Designing a minibinder against a DUF493 domain-containing protein

The site on this DUF493 domain-containing protein from Anaerobiospirillum posed a familiar chemical problem. Its strands, helices and loops mixed greasy side chains with charged and polar groups, so a binder had to bury the former without leaving the latter stripped of water and short of partners. Every structure and outcome here was computed, and none was measured.

Target sequence: MPLQYKFNEVLDFPCDQHLRIIVLTEDSQPQRLIDNINELMPESTDVDSIIDSKLSANGKYTSYNLRVRFQSAEQMEMLYRELPKQDFVKHLL

Starting binder, 85 residues: MSEEEKIEELKDLIKTVIEMEGPRTSMVAKVVYSDDEILDRAIERLGEEIKEKSGKKAFKARKVELPMEGDEPPLILVEFSVEEV

Modelled complex:
Amino acid sequence: MPLQYKFNEVLDFPCDQHLRIIVLTEDSQPQRLIDNINELMPESTDVDSIIDSKLSANGKYTSYNLRVRFQSAEQMEMLYRELPKQDFVKHLL
Amino acid sequence: MSEEEKIEELKDLIKTVIEMEGPRTSMVAKVVYSDDEILDRAIERLGEEIKEKSGKKAFKARKVELPMEGDEPPLILVEFSVEEV
Repeated sequence: MPLQYKFNEVLDFPCDQHLRIIVLTEDSQPQRLIDNINELMPESTDVDSIIDSKLSANGKYTSYNLRVRFQSAEQMEMLYRELPKQDFVKHLL
Repeated sequence: MSEEEKIEELKDLIKTVIEMEGPRTSMVAKVVYSDDEILDRAIERLGEEIKEKSGKKAFKARKVELPMEGDEPPLILVEFSVEEV
């Protein structure tokens, strides 16, 4: 079953989701992450949508909990595929 | 980057995800950076490390392939748990 069918089976769109995004701390300017997401999905999030941030125990990674608005399952699939192509983005949950 | 370095980096990342999100969590594995063999080796090494450091804990991982349309590579979701046994 395609990814979009699975998301449509469990979610009604448009919707807000809280994503946990892990980036390298040395590249952890939150506006850079926000800009990359909005380039893919215009007006989907902003700096004020950052719920929290956490530093890993060894300091190498920074984790953001970010509220993001998705218009469709296709947008979610595209974000999960494209955002990790940025070298500073290590994980998207 | 060598294959060995890739395995160790992915192991460290998984450890970090568990640390930050708790003993039951999941991640979407990057298709570009972590092929199936490197992911399997990272999972295996982390499990051995957890068992060695605490004989009371077990690390389990389950890969779930998320189906994708067309010719796009699949996304791999990995569910992790660290449980006392």

All changes were made in the binder, each on the best design so far, called the working design. The starting design had no reliable predicted pose on the target.

Trial 1. L13V/E21K/E69Q scored below the starting design. In the binder's first helix, it shortened a leucine and reversed a charge, and in a loop it neutralized an acid. Neither design docked convincingly, so there were no contacts to explain the drop.

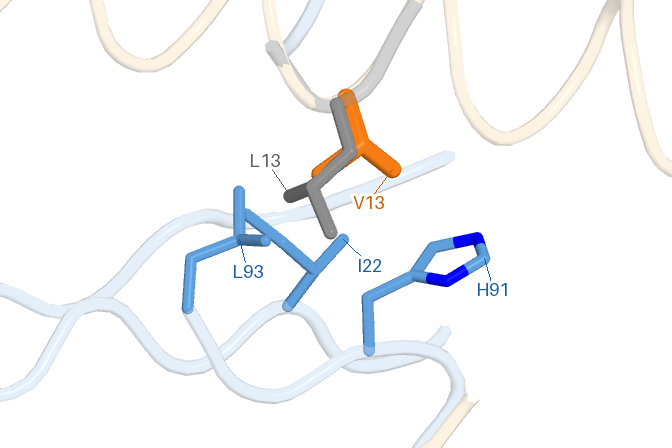
L13V near target I22, H91 and L93, with the old binder laid onto the new pose, the old side chain gray, the new one orange and target residues blue. Throughout, dashed lines are the polar contacts of just the one model drawn; the text goes by what most predictions agree on, which may be fewer bonds.

Trial 2. E9Q/D12E/L66M was inferior by the score. These were conservative changes: an amide for an acid and a longer acid in the first helix, and a more flexible hydrophobe in the second strand. The pose remained uncertain, and the cause of the decline could not be traced.

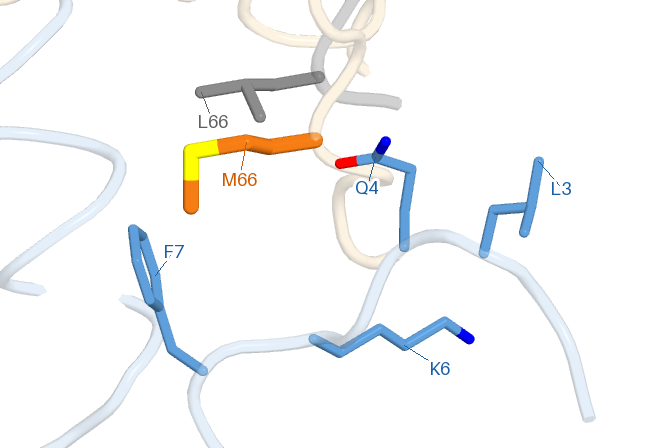
L66M with target L3, Q4, K6 and F7.

Trial 3. E21Y left predicted affinity about the same. Tyrosine offered a broad ring in place of a charge on the first helix, but this alone did not settle the binder on the target. The starting sequence remained the working design.

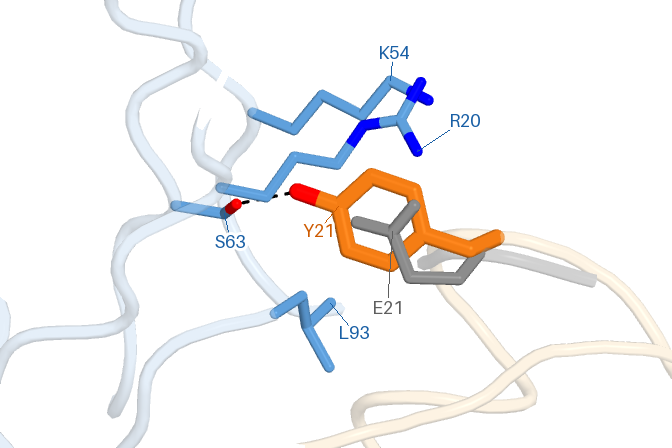
E21Y with target R20, K54, S63 and L93.

Trial 4. With M20F/E21Y/E69S, predicted affinity increased greatly, and a well-defined pose appeared. Binder F20, on the first helix, packed against target I22, K54, L55, S56, Y61, T62 and S63. Beside it, binder Y21 lay against target R20 and I22 and hydrogen-bonded to target S63. In the loop, binder S69 hydrogen-bonded to target Q4 and E77. A rigid phenyl ring plausibly filled its site better than methionine, and serine may have removed a repulsion from target E77. Since E21Y alone had made no real difference, at least one of the other changes was needed, but their shares were not separated. All three were carried forward.

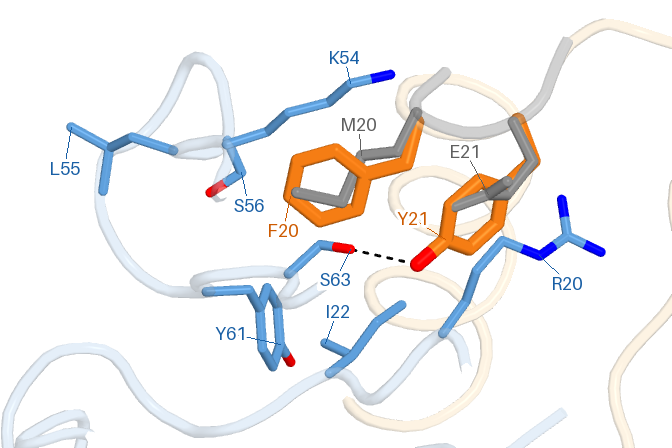
M20F and E21Y with target R20, I22, K54, L55, S56, Y61 and S63.

Trial 5. D12I/L13A/P67K scored far below the working design, and the pose was no longer dependable. Binder D12 had formed a salt bridge with target K60 and a hydrogen bond with target Y61, neither possible for an isoleucine side chain. Binder L13 had packed against target Y61 and K90, probably beyond alanine's reach. In the loop, binder P67 had rested on target M1 and P2, with a backbone hydrogen bond to target L3. Any of these changes could have been responsible.

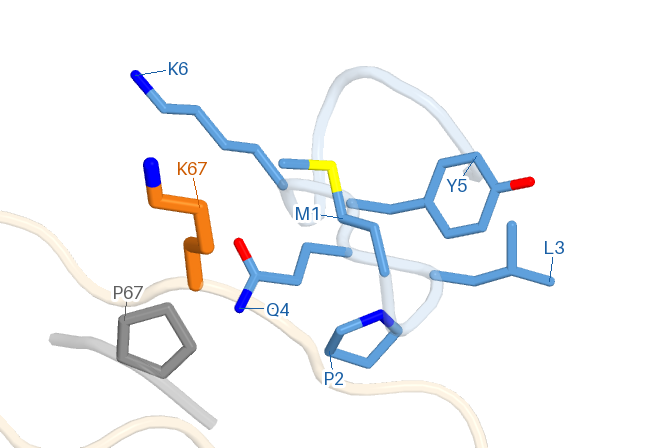
P67K with target M1, P2, L3, Q4, Y5 and K6.

Trial 6. I14A/V28S/V31P was superior by the score and became the working design. In the first strand, binder V28 had only grazed target H91 and L93. S28 made a backbone hydrogen bond to target H91 and also bonded to the backbone of target L92, suggesting that a small polar residue suited this strand edge. Binder positions 14 and 31 had no persistent target contact before or after, although they could have acted through the fold. Elsewhere, binder K30 came to rest on target P84, near the like charge of target K90, and binder L75 met target Y80, while binder L13 left target Y61. No single change could be credited.

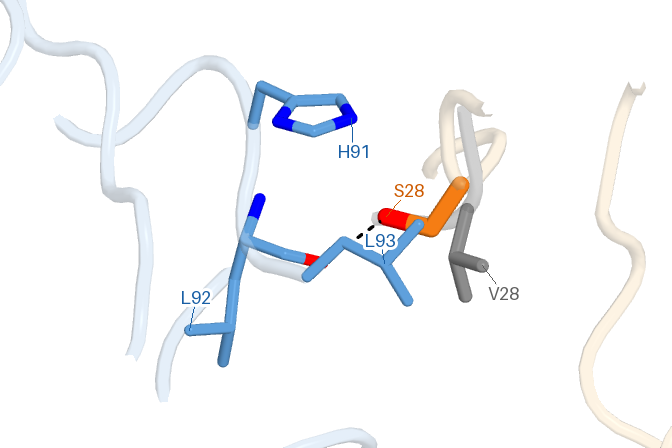
V28S with target H91, L92 and L93.

Trial 7. F20Y was predicted to diminish binding sharply. Binder F20 had nestled between target I22 and the target stretches K54 to S56 and Y61 to S63, with a backbone hydrogen bond to target K54. With tyrosine, no trustworthy pose remained. The only difference was a hydroxyl, so the site probably lacked either room or a suitable partner for it.

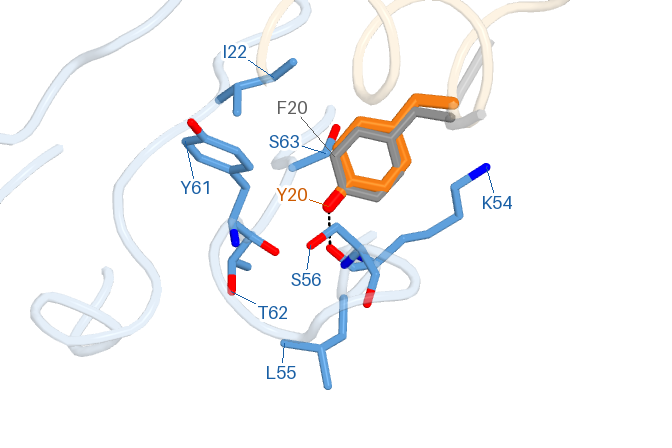
F20Y with target I22, K54, L55, S56, Y61, T62 and S63.

Trial 8. Predicted affinity decreased steeply with E19D/Y21R/K30R, and the docking became uncertain. Binder E19 had lain along target S56 and A57 and bonded to the A57 backbone, which the shorter aspartate might not reach. Arginine at binder position 21 replaced a ring lying against target R20 with a like charge. In the loop, binder K30 had bonded to the backbone of target P84 and V89, an arrangement that might not fit a broader guanidinium group. These explanations could not be told apart.

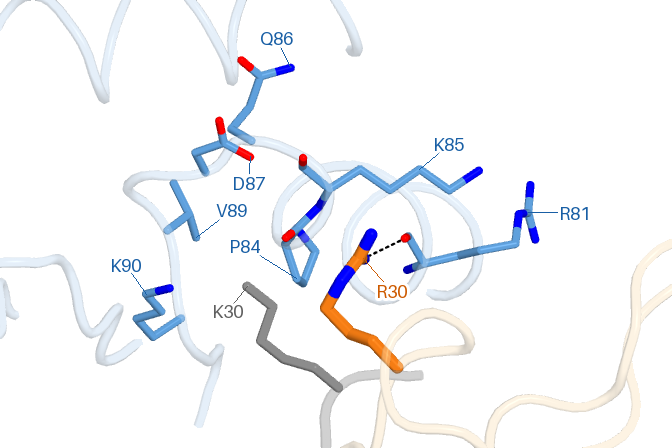
K30R with target R81, P84, K85, Q86, D87, V89 and K90.

Trial 9. E19Y was far inferior by the score and gave no reliable pose. This change isolated the binder glutamate that had packed on target S56 and A57 and bonded to the A57 backbone. That loop seemed to favor a slender, flexible acid of glutamate's length, whose reach and bonding geometry a bulky phenol could not reproduce.

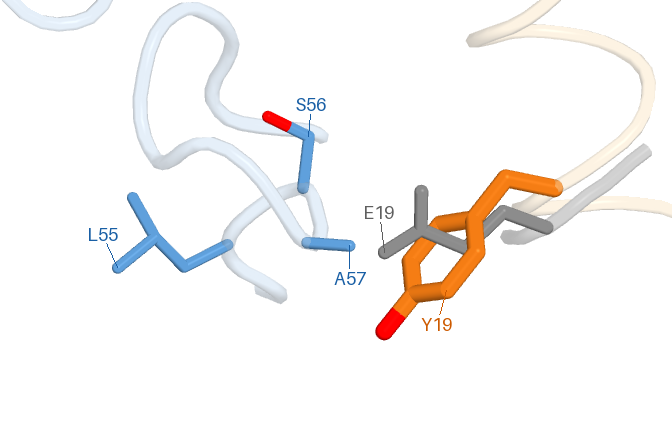
E19Y with target L55, S56 and A57.

Trial 10. S26T was predicted to boost binding substantially and was carried forward. In the first strand, binder S26 had merely brushed target H91 and L93, whereas T26 packed against L93. Binder L77 also gained contact with target L93, and binder M68 with target L3. Threonine added a methyl group while keeping the hydroxyl, and its branched side chain generally favors strands. Better packing and a steadier strand may both have contributed.

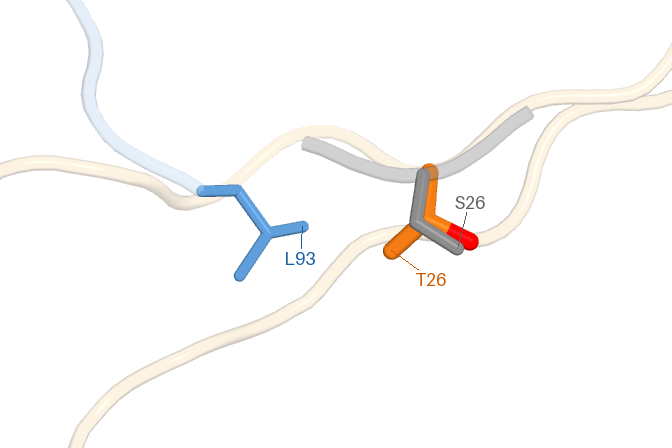
S26T with target L93.

Trial 11. Y21E/P67E/S69L scored far below the working design, with no settled pose. Glutamate removed the binder ring that had covered target R20 and I22 and bonded to target S63. Binder P67 had touched target M1 and paired its backbone with target L3, and replacing it probably loosened the loop. Leucine at binder position 69 could not supply serine's side-chain hydrogen bonds to target Q4 and E77. Both the helix and the loop were altered, so the loss could not be localized.

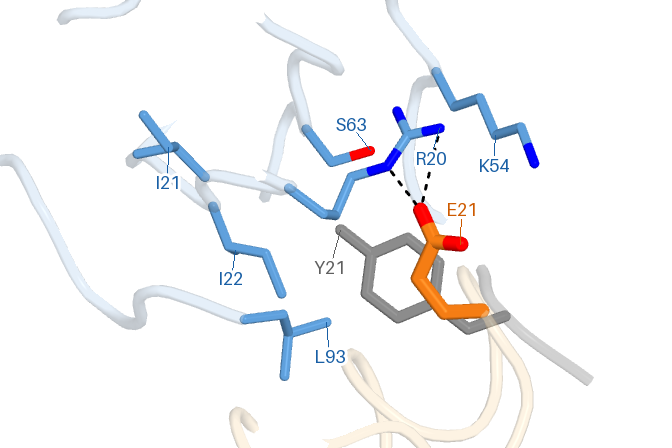
Y21E with target R20, I21, I22, K54, S63 and L93.

Trial 12. With F20H/M27L/Y33H, predicted affinity decreased greatly, although the binder still docked. Binder H20 hydrogen-bonded to target S63 and the backbone of target L55, but lacked phenylalanine's packing on target I22, Y61 and T62. Binder L27 touched target H91 as methionine had, and binder H33 lost a marginal contact with target K90. Binder D12 also lost its bonds to target K60 and Y61, while binder L13 and T16 gained packing on target Y61 and S56, respectively. Position 20 was not isolated here, but the result agreed with F20Y in suggesting that this site preferred a nonpolar ring.

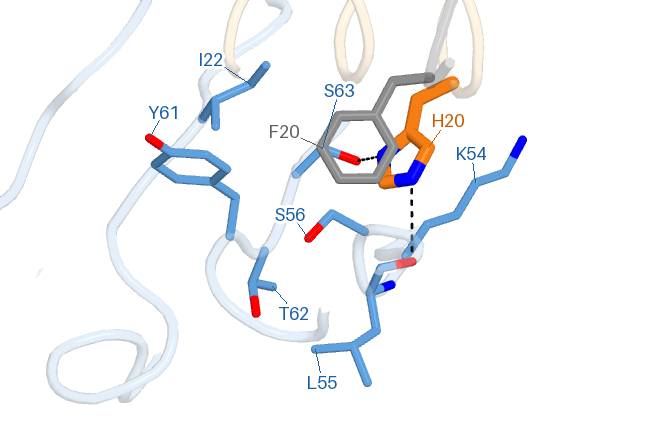
F20H with target I22, K54, L55, S56, Y61, T62 and S63.

Trial 13. V17A/S28T/L77F was markedly inferior by the score. Binder V17, on the first helix, had packed against target H91, while A17 only skimmed target I22. Binder T28 kept serine's hydrogen bonds but packed on target H91 instead of L93. In the third strand, binder F77 left target L93 for target L3 and Y80. Binder L13 and P67 shifted too, the former losing target I22 and the latter its backbone bond to target L3. The smaller helix residue and larger strand residues may have reseated the binder less snugly.

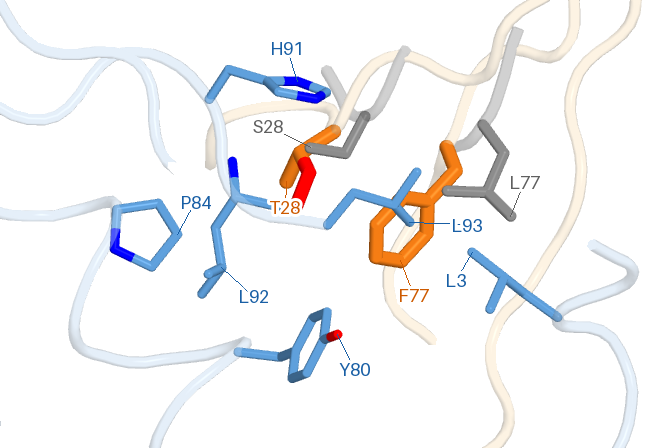
S28T and L77F with target L3, Y80, P84, H91, L92 and L93.

Trial 14. Y21E/M27Y/S69H was predicted to diminish binding greatly, and the pose became unreliable. The binder again lost its ring against target R20 and I22. Tyrosine added bulk where binder M27 had met target H91, and histidine may have been too large to copy the bonds from binder S69 to target Q4 and E77. As in trial 11, positions 21 and 69 changed together, leaving their separate importance unresolved.

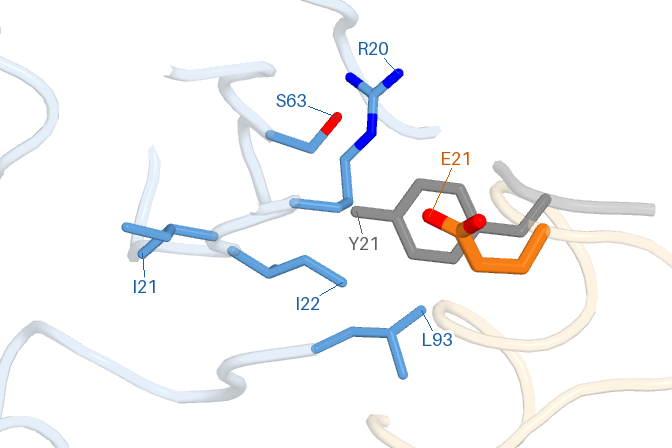
Y21E with target R20, I21, I22, S63 and L93.

Trial 15. E9S/F20Y/Y21F scored far below the working design and could not be placed with confidence. Serine removed the salt bridge from binder E9 to target K90, and phenylalanine removed the hydroxyl with which binder Y21 had bonded to target S63. F20Y had been very costly by itself in an earlier working design, so this trial said little about the other two changes.

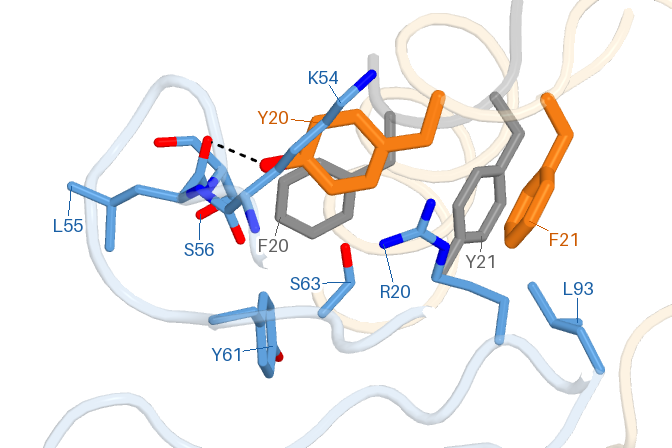
F20Y and Y21F with target R20, K54, L55, S56, Y61, S63 and L93.

Trial 16. Predicted affinity decreased sharply with T26I/K30M/L77I, though a pose was retained. Binder I26 and I77 both packed on target L93, as their predecessors had. Binder M30 kept lysine's packing on target P84 and K90 and added target H91, but lost the hydrogen bonds to the backbone of target P84 and V89. Those bonds may have been worth more than relief from the like charge of target K90, although subtler costs from the isoleucines could not be excluded.

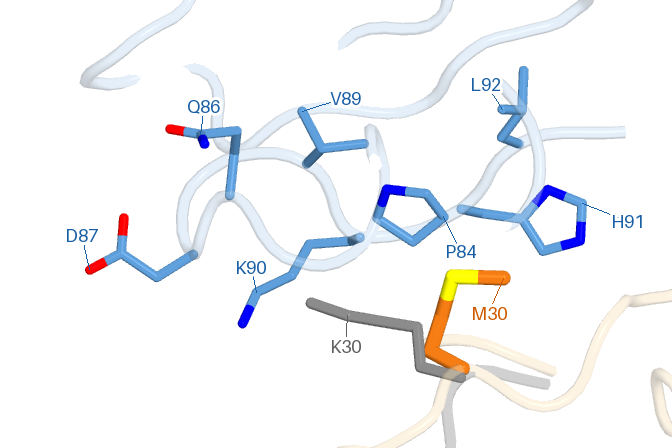
K30M with target P84, Q86, D87, V89, K90, H91 and L92.

Trial 17. D12H/T25I/T26S was far inferior by the score and left the pose in doubt. Histidine removed the binder acid that had paired with target K60 and bonded to target Y61. Isoleucine replaced binder T25, which had only slight contact with target R20. T26S removed the methyl at target L93, undoing the gain of trial 10, but serine there had previously allowed a pose, so the other changes probably contributed.

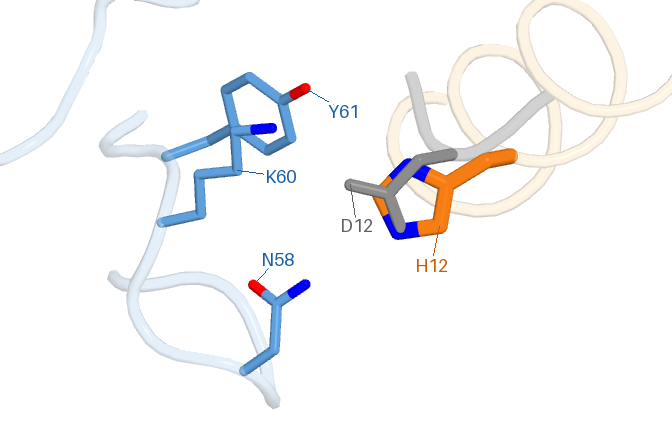
D12H with target N58, K60 and Y61.

The best design overall came from trial 10 and carried I14A/M20F/E21Y/S26T/V28S/V31P/E69S. It scored far above the start and had a confidently predicted interface.

Final binder: MSEEEKIEELKDLAKTVIEFYGPRTTMSAKPVYSDDEILDRAIERLGEEIKEKSGKKAFKARKVELPMSGDEPPLILVEFSVEEV

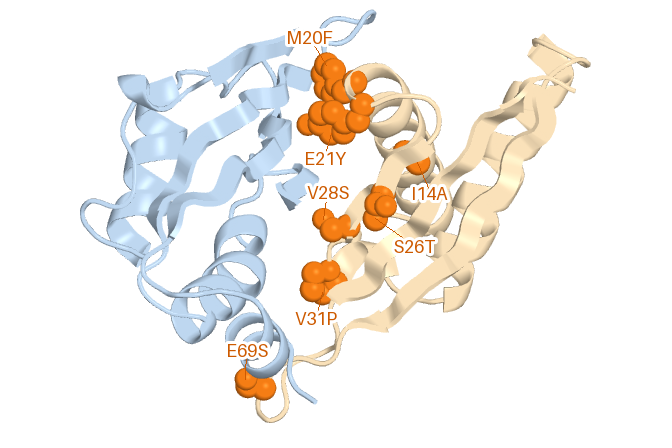
The whole final complex, with the target pale blue, the binder pale orange and side chains that differ from the start as orange spheres.

The predictions favored a binder that engaged this target through a helix, a strand and a loop. On the helix, the clearest preferences were for a nonpolar ring, F20, among target I22, K54 to S56 and Y61 to S63, and for a flexible acid, E19, at the backbone of target A57. On the strand, a single change supported the small, branched T26 against target L93.

The remaining preferences rested on contacts and combined changes. On the binder's helix, Y21 covered target R20 and I22 and bonded to target S63, the acids E9 and D12 paired with target K90 and K60, and the aliphatic L13 and V17 packed on target I22 and H91, respectively. Binder S28 and K30 supplied hydrogen bonds to the target backbone, and binder L77 added packing on target L93. In the binder's loop, P67 paired with the backbone of target L3, the small polar S69 bonded to target Q4 and E77, and E72 formed a salt bridge with target R81. Above all, the predictions argued against a polar ring at binder position 20 or a bulky one at 19, and more tentatively against trading the binder's hydrogen-bonding side chains at 12, 30 and 69 for hydrophobic ones.